Q: What are the two proteins, and how does the starting design sit?
The target, a DarT domain-containing protein from Bacillota: MGIETAKTGKLLYHLTELNNLSSIIKYGMLPRKTIIMLGIKFGDIADAQIITKRQQLGLDMYTPFHFHPYSAFDIAVKHTHQGEDFIYLCIDRECAKLNGFKILPKHPLSTQECKLYDYDEGFSLVDWDTMMSINRVDDYAKQVKMAECLTEKVIPINAFTCMYVASEQVKERVIEILNNNDIDFPPPYINVMDIWFV
The starting minibinder: DEEDEEDEEDRPQKELLDDLFLLMSVLVRRALRRGNEKLARKIKRKYKKMMKKRGADVESIDKMFERFLKRAEEEAEQ

Here is the predicted structure of the unmutated complex.
Amino acid sequence: MGIETAKTGKLLYHLTELNNLSSIIKYGMLPRKTIIMLGIKFGDIADAQIITKRQQLGLDMYTPFHFHPYSAFDIAVKHTHQGEDFIYLCIDRECAKLNGFKILPKHPLSTQECKLYDYDEGFSLVDWDTMMSINRVDDYAKQVKMAECLTEKVIPINAFTCMYVASEQVKERVIEILNNNDIDFPPPYINVMDIWFV
Amino acid sequence: DEEDEEDEEDRPQKELLDDLFLLMSVLVRRALRRGNEKLARKIKRKYKKMMKKRGADVESIDKMFERFLKRAEEEAEQ
């Protein structure tokens, strides 16, 4: 199902390159600022303007997740970085809420400030009707569809509920990487959803 | 269960406790969503023991479990 189920969905979505998986296994998933401070090799999918804007807003201290895998950013990254394999790392929303993840109810495209909310308050502030709409693509709708759920915490690979990948070939590659790093109890579930990667 | 917050090494211990709590919560949630309460309780006991040795407040663990148990019951009725 598409974005029309985003409010009632159970998962949060984070897009990354497959090439980052070994690093995530070794260090956990880290906010961008921490990756840079530690000198960790990482394939960053964001362009320089996005990175600079997030740094100016203090958002580089957080790892962002989206409420759906259909954002215009995700689509653009996959087209711009052809030849790279991508994965979604997914975490359960109830776990995110319990662990103090914050919500940014819409993307702050045109301001020098943003406000992060506690999960329950932030969730209520998301314009879900606009988020789930399929017939409007104006700037406000784009900002709403880019709402984020964020954490400054390190996320061990086993704390992800599941992954989504484009193909059985990529799934086999992910399984191999997990096994080679002794991630065997309990690993994230690996789901194939080719349509999310075209 | 120890004495001193003046120790400059408290940050690694707090980060470890946060990591353990996050992982435990995901594993318990996963087990309960599959209807496997026996496994969920085993996971809770294992992590509760590990975290208590490190001075963690174990009441939050029991609250997490009851919250997720209630949520799983609600989801099963849908």

A: Binder helix 1 lies across target Cys95, Leu98, Asn99 and Ala159, with arginines reaching target Asp92 and Tyr189. Helix 3 meets target Glu94, Leu98 and Lys10. All structures and outcomes here are computed predictions, not measurements.

Q: The starting design is the running best. What do p.Ile61Val and p.Met64Ala do in helix 3?

A: Ile61 has no steady target contact, while Met64 rests on target Leu98. The modelled interface deteriorates sharply, leaving no reliable pose. Both edits remove hydrophobic bulk, possibly weakening helix 3's support.

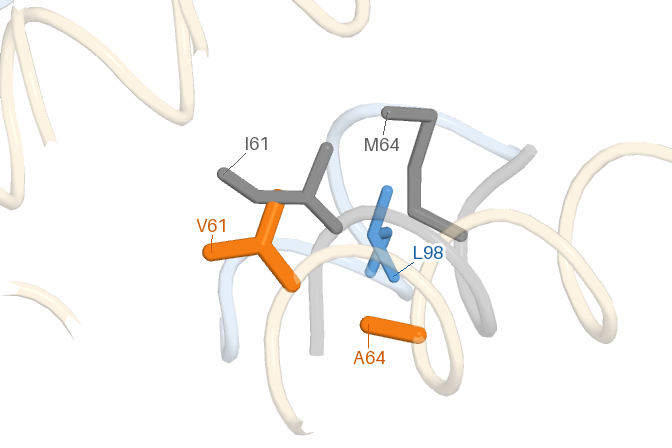
Edits p.Met64Ala and p.Ile61Val near target Leu98, with old side chains gray, new ones orange and target residues blue. Only one of the repeated predictions is pictured each time, with dashes for its possible hydrogen bonds; the description keeps to bonds found in a majority of the models.

Q: What about p.Leu27Pro with p.Arg33Tyr, in helix 1?

A: Leu27 touches target Pro186, and Arg33 forms a salt bridge with target Asp92. The modelled interface deteriorates greatly, and placement becomes uncertain. Proline may disrupt the helix, and tyrosine lacks the bridging charge.

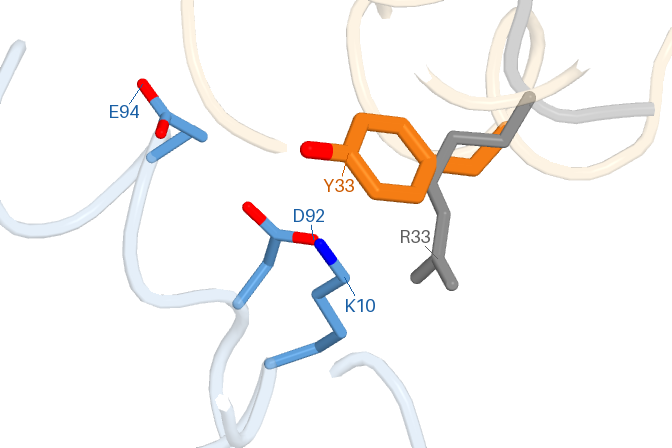
Edit p.Arg33Tyr, overlaid on the earlier pose, near target Asp92 and Glu94.

Q: And p.Asp19Val with p.Val26Met?

A: In helix 1, Asp19 grazes target Val154 and Pro156, while Val26 sits against target Cys95 and Ala159. With no dependable pose, the modelled interface deteriorates severely. Methionine may be too long for valine's space.

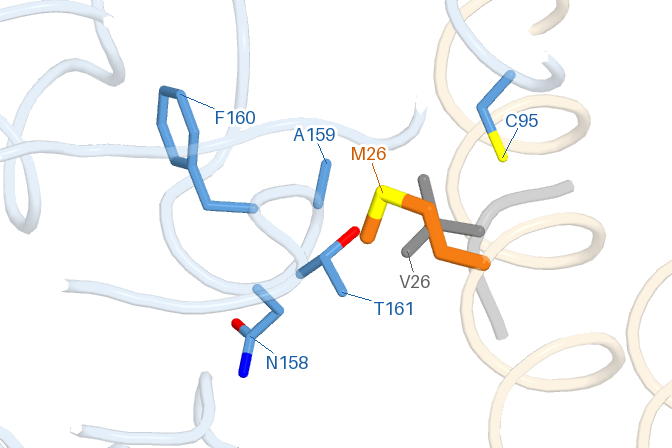
Edit p.Val26Met, overlaid on the earlier pose, near target Cys95 and Ala159.

Q: How do p.Phe68Trp and p.Arg71Tyr fare in helix 3?

A: Phe68 covers target Glu94, Cys95 and Leu98; Arg71 pairs with that glutamate, near target Lys10. The modelled interface deteriorates steeply, and docking is unresolved. Crowding by tryptophan or the lost charge could explain it.

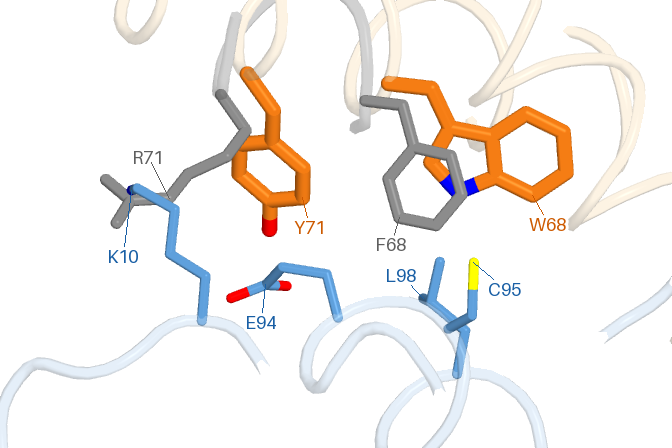
Edits p.Phe68Trp and p.Arg71Tyr near target Glu94, Cys95 and Leu98.

Q: What follows from p.Leu23Phe and p.Arg29Lys in helix 1?

A: Leu23 meets target Asn158 and Ala159. Arg29 lies along target Glu94 and Cys95 and bridges to target Asp92. The modelled interface deteriorates drastically, without a trustworthy pose. The ring may not fit, and lysine cannot reproduce arginine's forked hydrogen bonding.

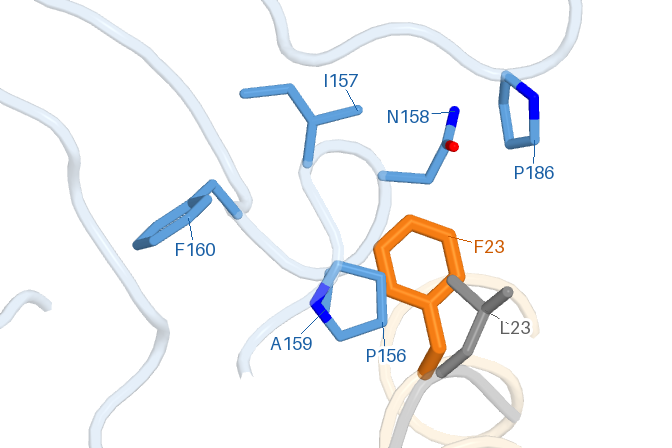
Edit p.Leu23Phe, overlaid on the earlier pose, near target Pro156, Asn158 and Ala159.

Q: Take p.Phe21Leu with p.Ser25His.

A: On helix 1, Phe21 leans on target Leu98, and Ser25 hydrogen-bonds to target Asn99. The modelled interface deteriorates heavily, with no settled arrangement. Leucine offers less surface, and histidine may overfill serine's place.

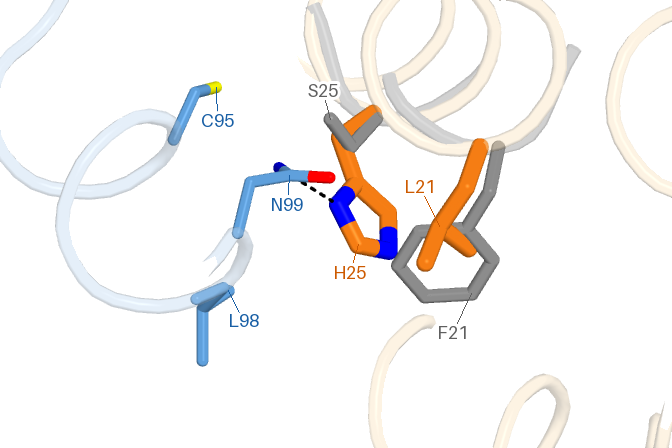
Edits p.Ser25His and p.Phe21Leu near target Leu98 and Asn99.

Q: What about p.Arg29His and p.Arg30Thr?

A: Arg29 pairs with target Asp92; its neighbour Arg30 hydrogen-bonds to target Phe160's backbone and touches target Tyr189. No credible pose emerges as the modelled interface deteriorates sharply. Both replacements probably lack the necessary reach or charge.

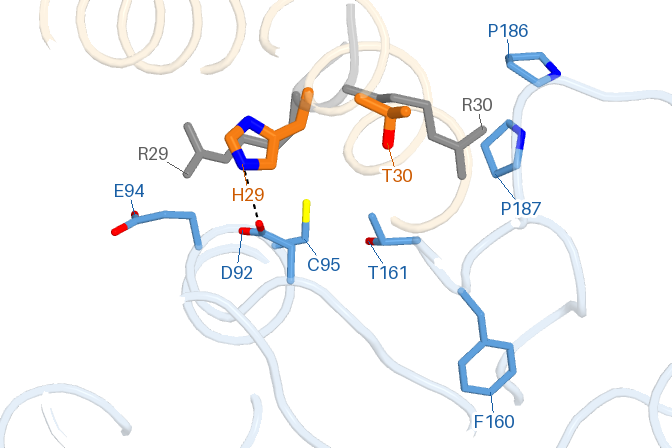
Edits p.Arg29His and p.Arg30Thr near target Asp92 and Phe160.

Q: And p.Val26Leu with p.Glu75Tyr?

A: Val26 contacts target Cys95 and Ala159, and Glu75, in helix 3, forms a salt bridge with target Lys10. The modelled interface deteriorates greatly, leaving the position undefined. Leucine may crowd the site, while tyrosine forfeits the charge pair.

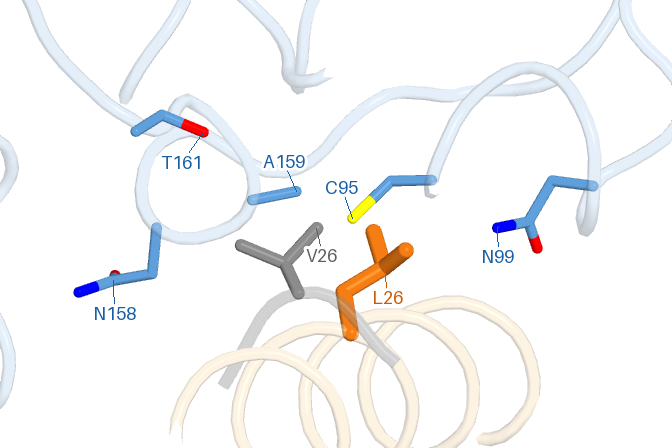
Edit p.Val26Leu near target Cys95 and Ala159.

Q: Suppose p.Val26Leu comes with p.Arg34Asp instead?

A: Beyond Val26's contacts, helix 1 uses Arg34 to lie against and hydrogen-bond to target Tyr189. Again the modelled interface deteriorates severely, with docking uncertain. Aspartate is probably too short, though leucine remains a suspect.

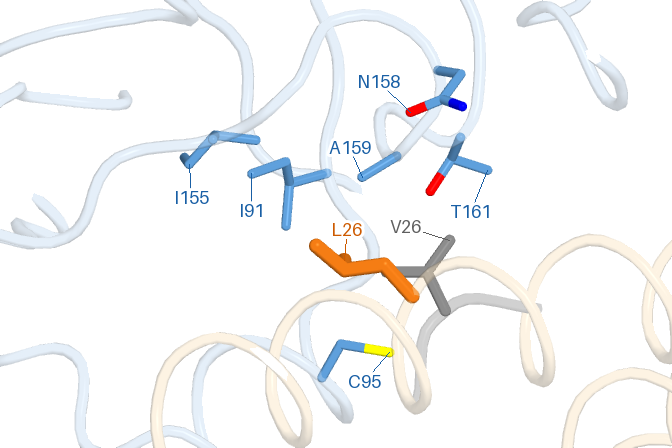
Edit p.Val26Leu near target Ile91, Cys95 and Ala159.

Q: What do p.Leu27Phe and p.Arg33Trp do?

A: They replace the residues touching target Pro186 and Asp92, respectively. The modelled interface deteriorates drastically and yields no reliable pose. As with tyrosine at 33, losing the salt bridge is a plausible cause, and the added bulk may be another.

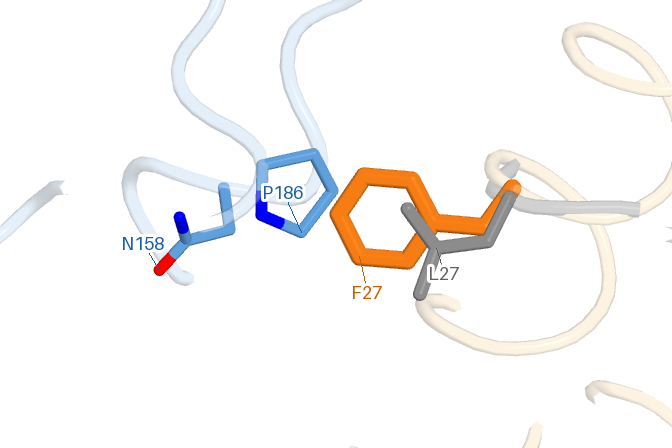
Edit p.Leu27Phe, overlaid on the earlier pose, near target Asn158 and Pro186.

Q: And p.Phe21Gln with p.Val26Leu?

A: Phe21 covers target Leu98, and Val26 meets target Cys95 and Ala159. Placement is unclear, and the modelled interface deteriorates steeply. Polar glutamine likely suits Leu98 poorly. Every enlargement of Val26 fares similarly, suggesting limited room, though none occurs alone.

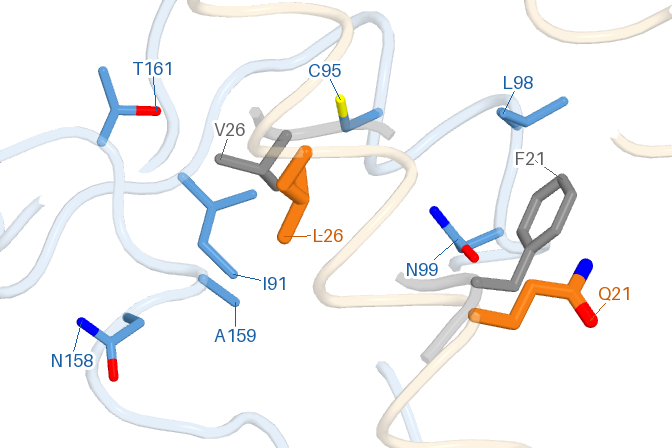
Edits p.Val26Leu and p.Phe21Gln near target Cys95, Leu98 and Ala159.

Q: What about p.Leu22Ile and p.Arg67Lys?

A: Leu22, in helix 1, nestles against target Asn99, Ile155 and Ala159. Arg67, in helix 3, touches target Leu98 and the like-charged Lys97. The modelled interface deteriorates heavily, with no dependable pose. The contacts do not explain such a loss from conservative edits.

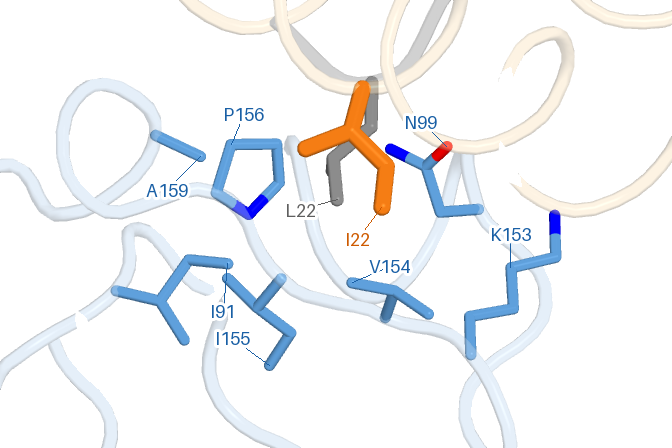
Edit p.Leu22Ile near target Asn99, Ile155 and Ala159.

Q: How do p.Ser25Ile and p.Leu27Ser fare?

A: Ser25 hydrogen-bonds to target Asn99, and Leu27 rests on target Pro186. The modelled interface deteriorates sharply, without a settled pose. Isoleucine cannot make serine's bond and, like histidine, may be too large; serine at 27 gives up nonpolar surface.

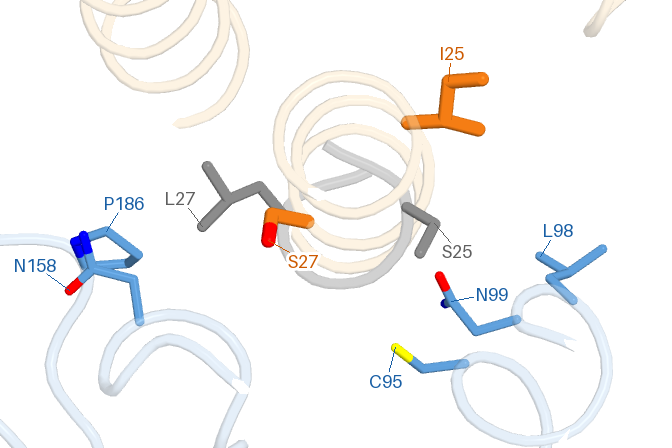
Edits p.Ser25Ile and p.Leu27Ser near target Asn99 and Pro186.

Q: And p.Glu3Tyr with p.Leu23Ile?

A: Glu3, in a loop, makes no lasting target contact; Leu23 meets target Asn158 and Ala159. The modelled interface improves, and this variant becomes the running best. Ile23 keeps those contacts and adds target Pro156, while Tyr3 stays unengaged. Isoleucine's compact branching may fit better than leucine or phenylalanine, although neither edit is isolated.

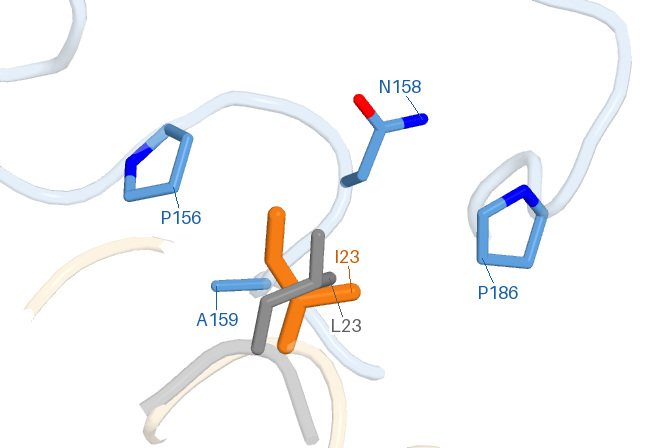
Edit p.Leu23Ile near target Pro156, Asn158 and Ala159.

Q: On that design, what do p.Arg29Ala and p.Arg71Lys do?

A: Arg29 bridges to target Asp92, and Arg71 to target Glu94. The modelled interface deteriorates, so neither edit is kept. Lys71 preserves its bridge, but Ala29 only brushes target Asp92 and Cys95, making it the likelier cause. Binder Arg30 also trades a hydrogen bond to target Thr161's backbone for simple packing, and binder Arg67 leaves target Leu98.

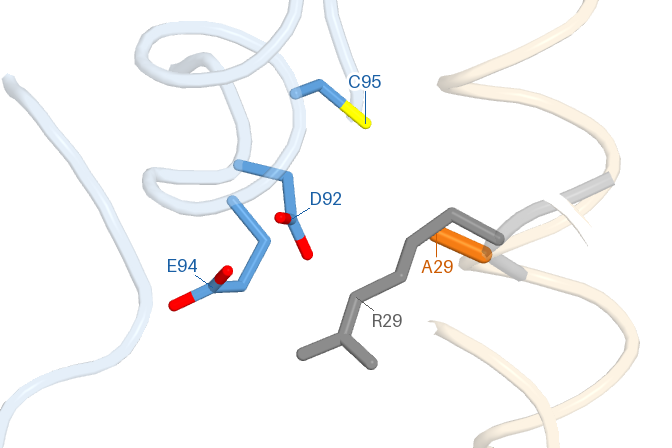
Edit p.Arg29Ala near target Asp92, Glu94 and Cys95.

Q: What about p.Asp19Ala with p.Lys44Glu?

A: Asp19 now rests on target Pro156, and Lys44, in helix 2, has no steady target contact. Here the modelled interface improves, giving a new running best. Ala19 still touches Pro156, and Glu44 stays unengaged. Binder Asp18 gains target Lys153, while binder Leu27 leaves target Pro186. A small, helix-favoring alanine may suit the proline better than a charge does, but Glu44 could contribute indirectly.

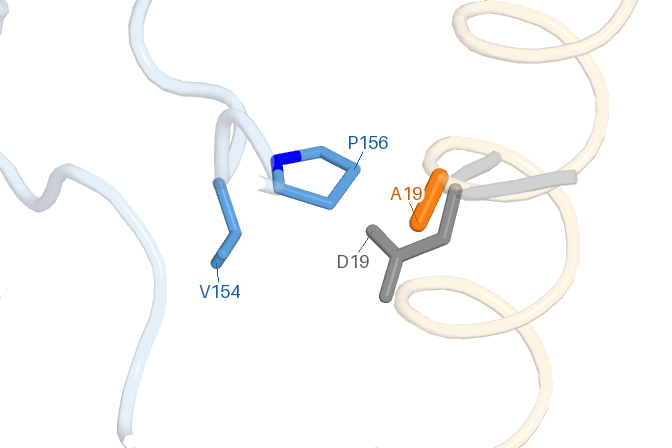
Edit p.Asp19Ala near target Val154 and Pro156.

Q: And p.Arg29Ile with p.Glu75Ile?

A: Arg29 pairs with target Asp92, and Glu75 with target Lys10. The modelled interface deteriorates, and the running best stands. Ile29 touches target Glu94 and Cys95, and Ile75 touches Glu94, but both salt bridges vanish. Binder Phe21 and Met64 lose target Leu98, while binder Arg33 and Arg71 approach target lysines. Nonpolar packing apparently cannot replace the charge pairs.

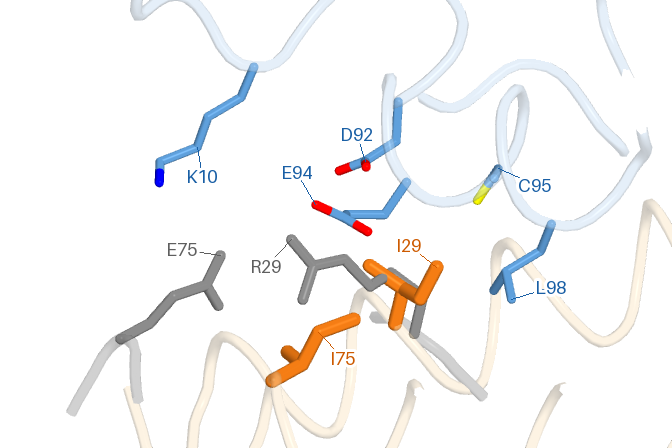
Edits p.Arg29Ile and p.Glu75Ile near target Lys10, Asp92 and Glu94.

Q: Which design is best overall?

A: The one carrying p.Glu3Tyr, p.Asp19Ala, p.Leu23Ile and p.Lys44Glu. Its modelled interface improves greatly over the start and is confidently placed.
Its sequence: DEYDEEDEEDRPQKELLDALFLIMSVLVRRALRRGNEKLARKIERKYKKMMKKRGADVESIDKMFERFLKRAEEEAEQ

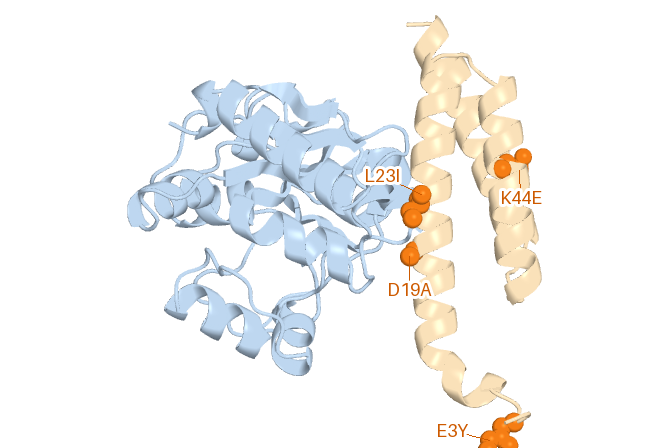
The final complex, target pale blue and binder pale orange, with side chains that differ from the start as orange spheres.

Q: What does this target want from a binder?

A: The predictions favor a closely fitted nonpolar centre: binder Leu22 and Val26 against target Ala159, Ala19 and Ile23 against target Pro156, and Phe21, Met64 and Phe68 around target Leu98. Small, polar binder Ser25 suits target Asn99.

Around that centre they favor binder Arg29 and Arg33 at target Asp92, a positive residue at 71 for target Glu94, and Glu75 for target Lys10. Long binder Arg30 and Arg34 hydrogen-bond to target Thr161's backbone and Tyr189.

Because edits come in pairs, individual preferences are inferred. The predictions argue against enlarging binder positions 25 or 26, putting proline in helix 1, replacing Arg29, or trading salt bridges for hydrophobic side chains.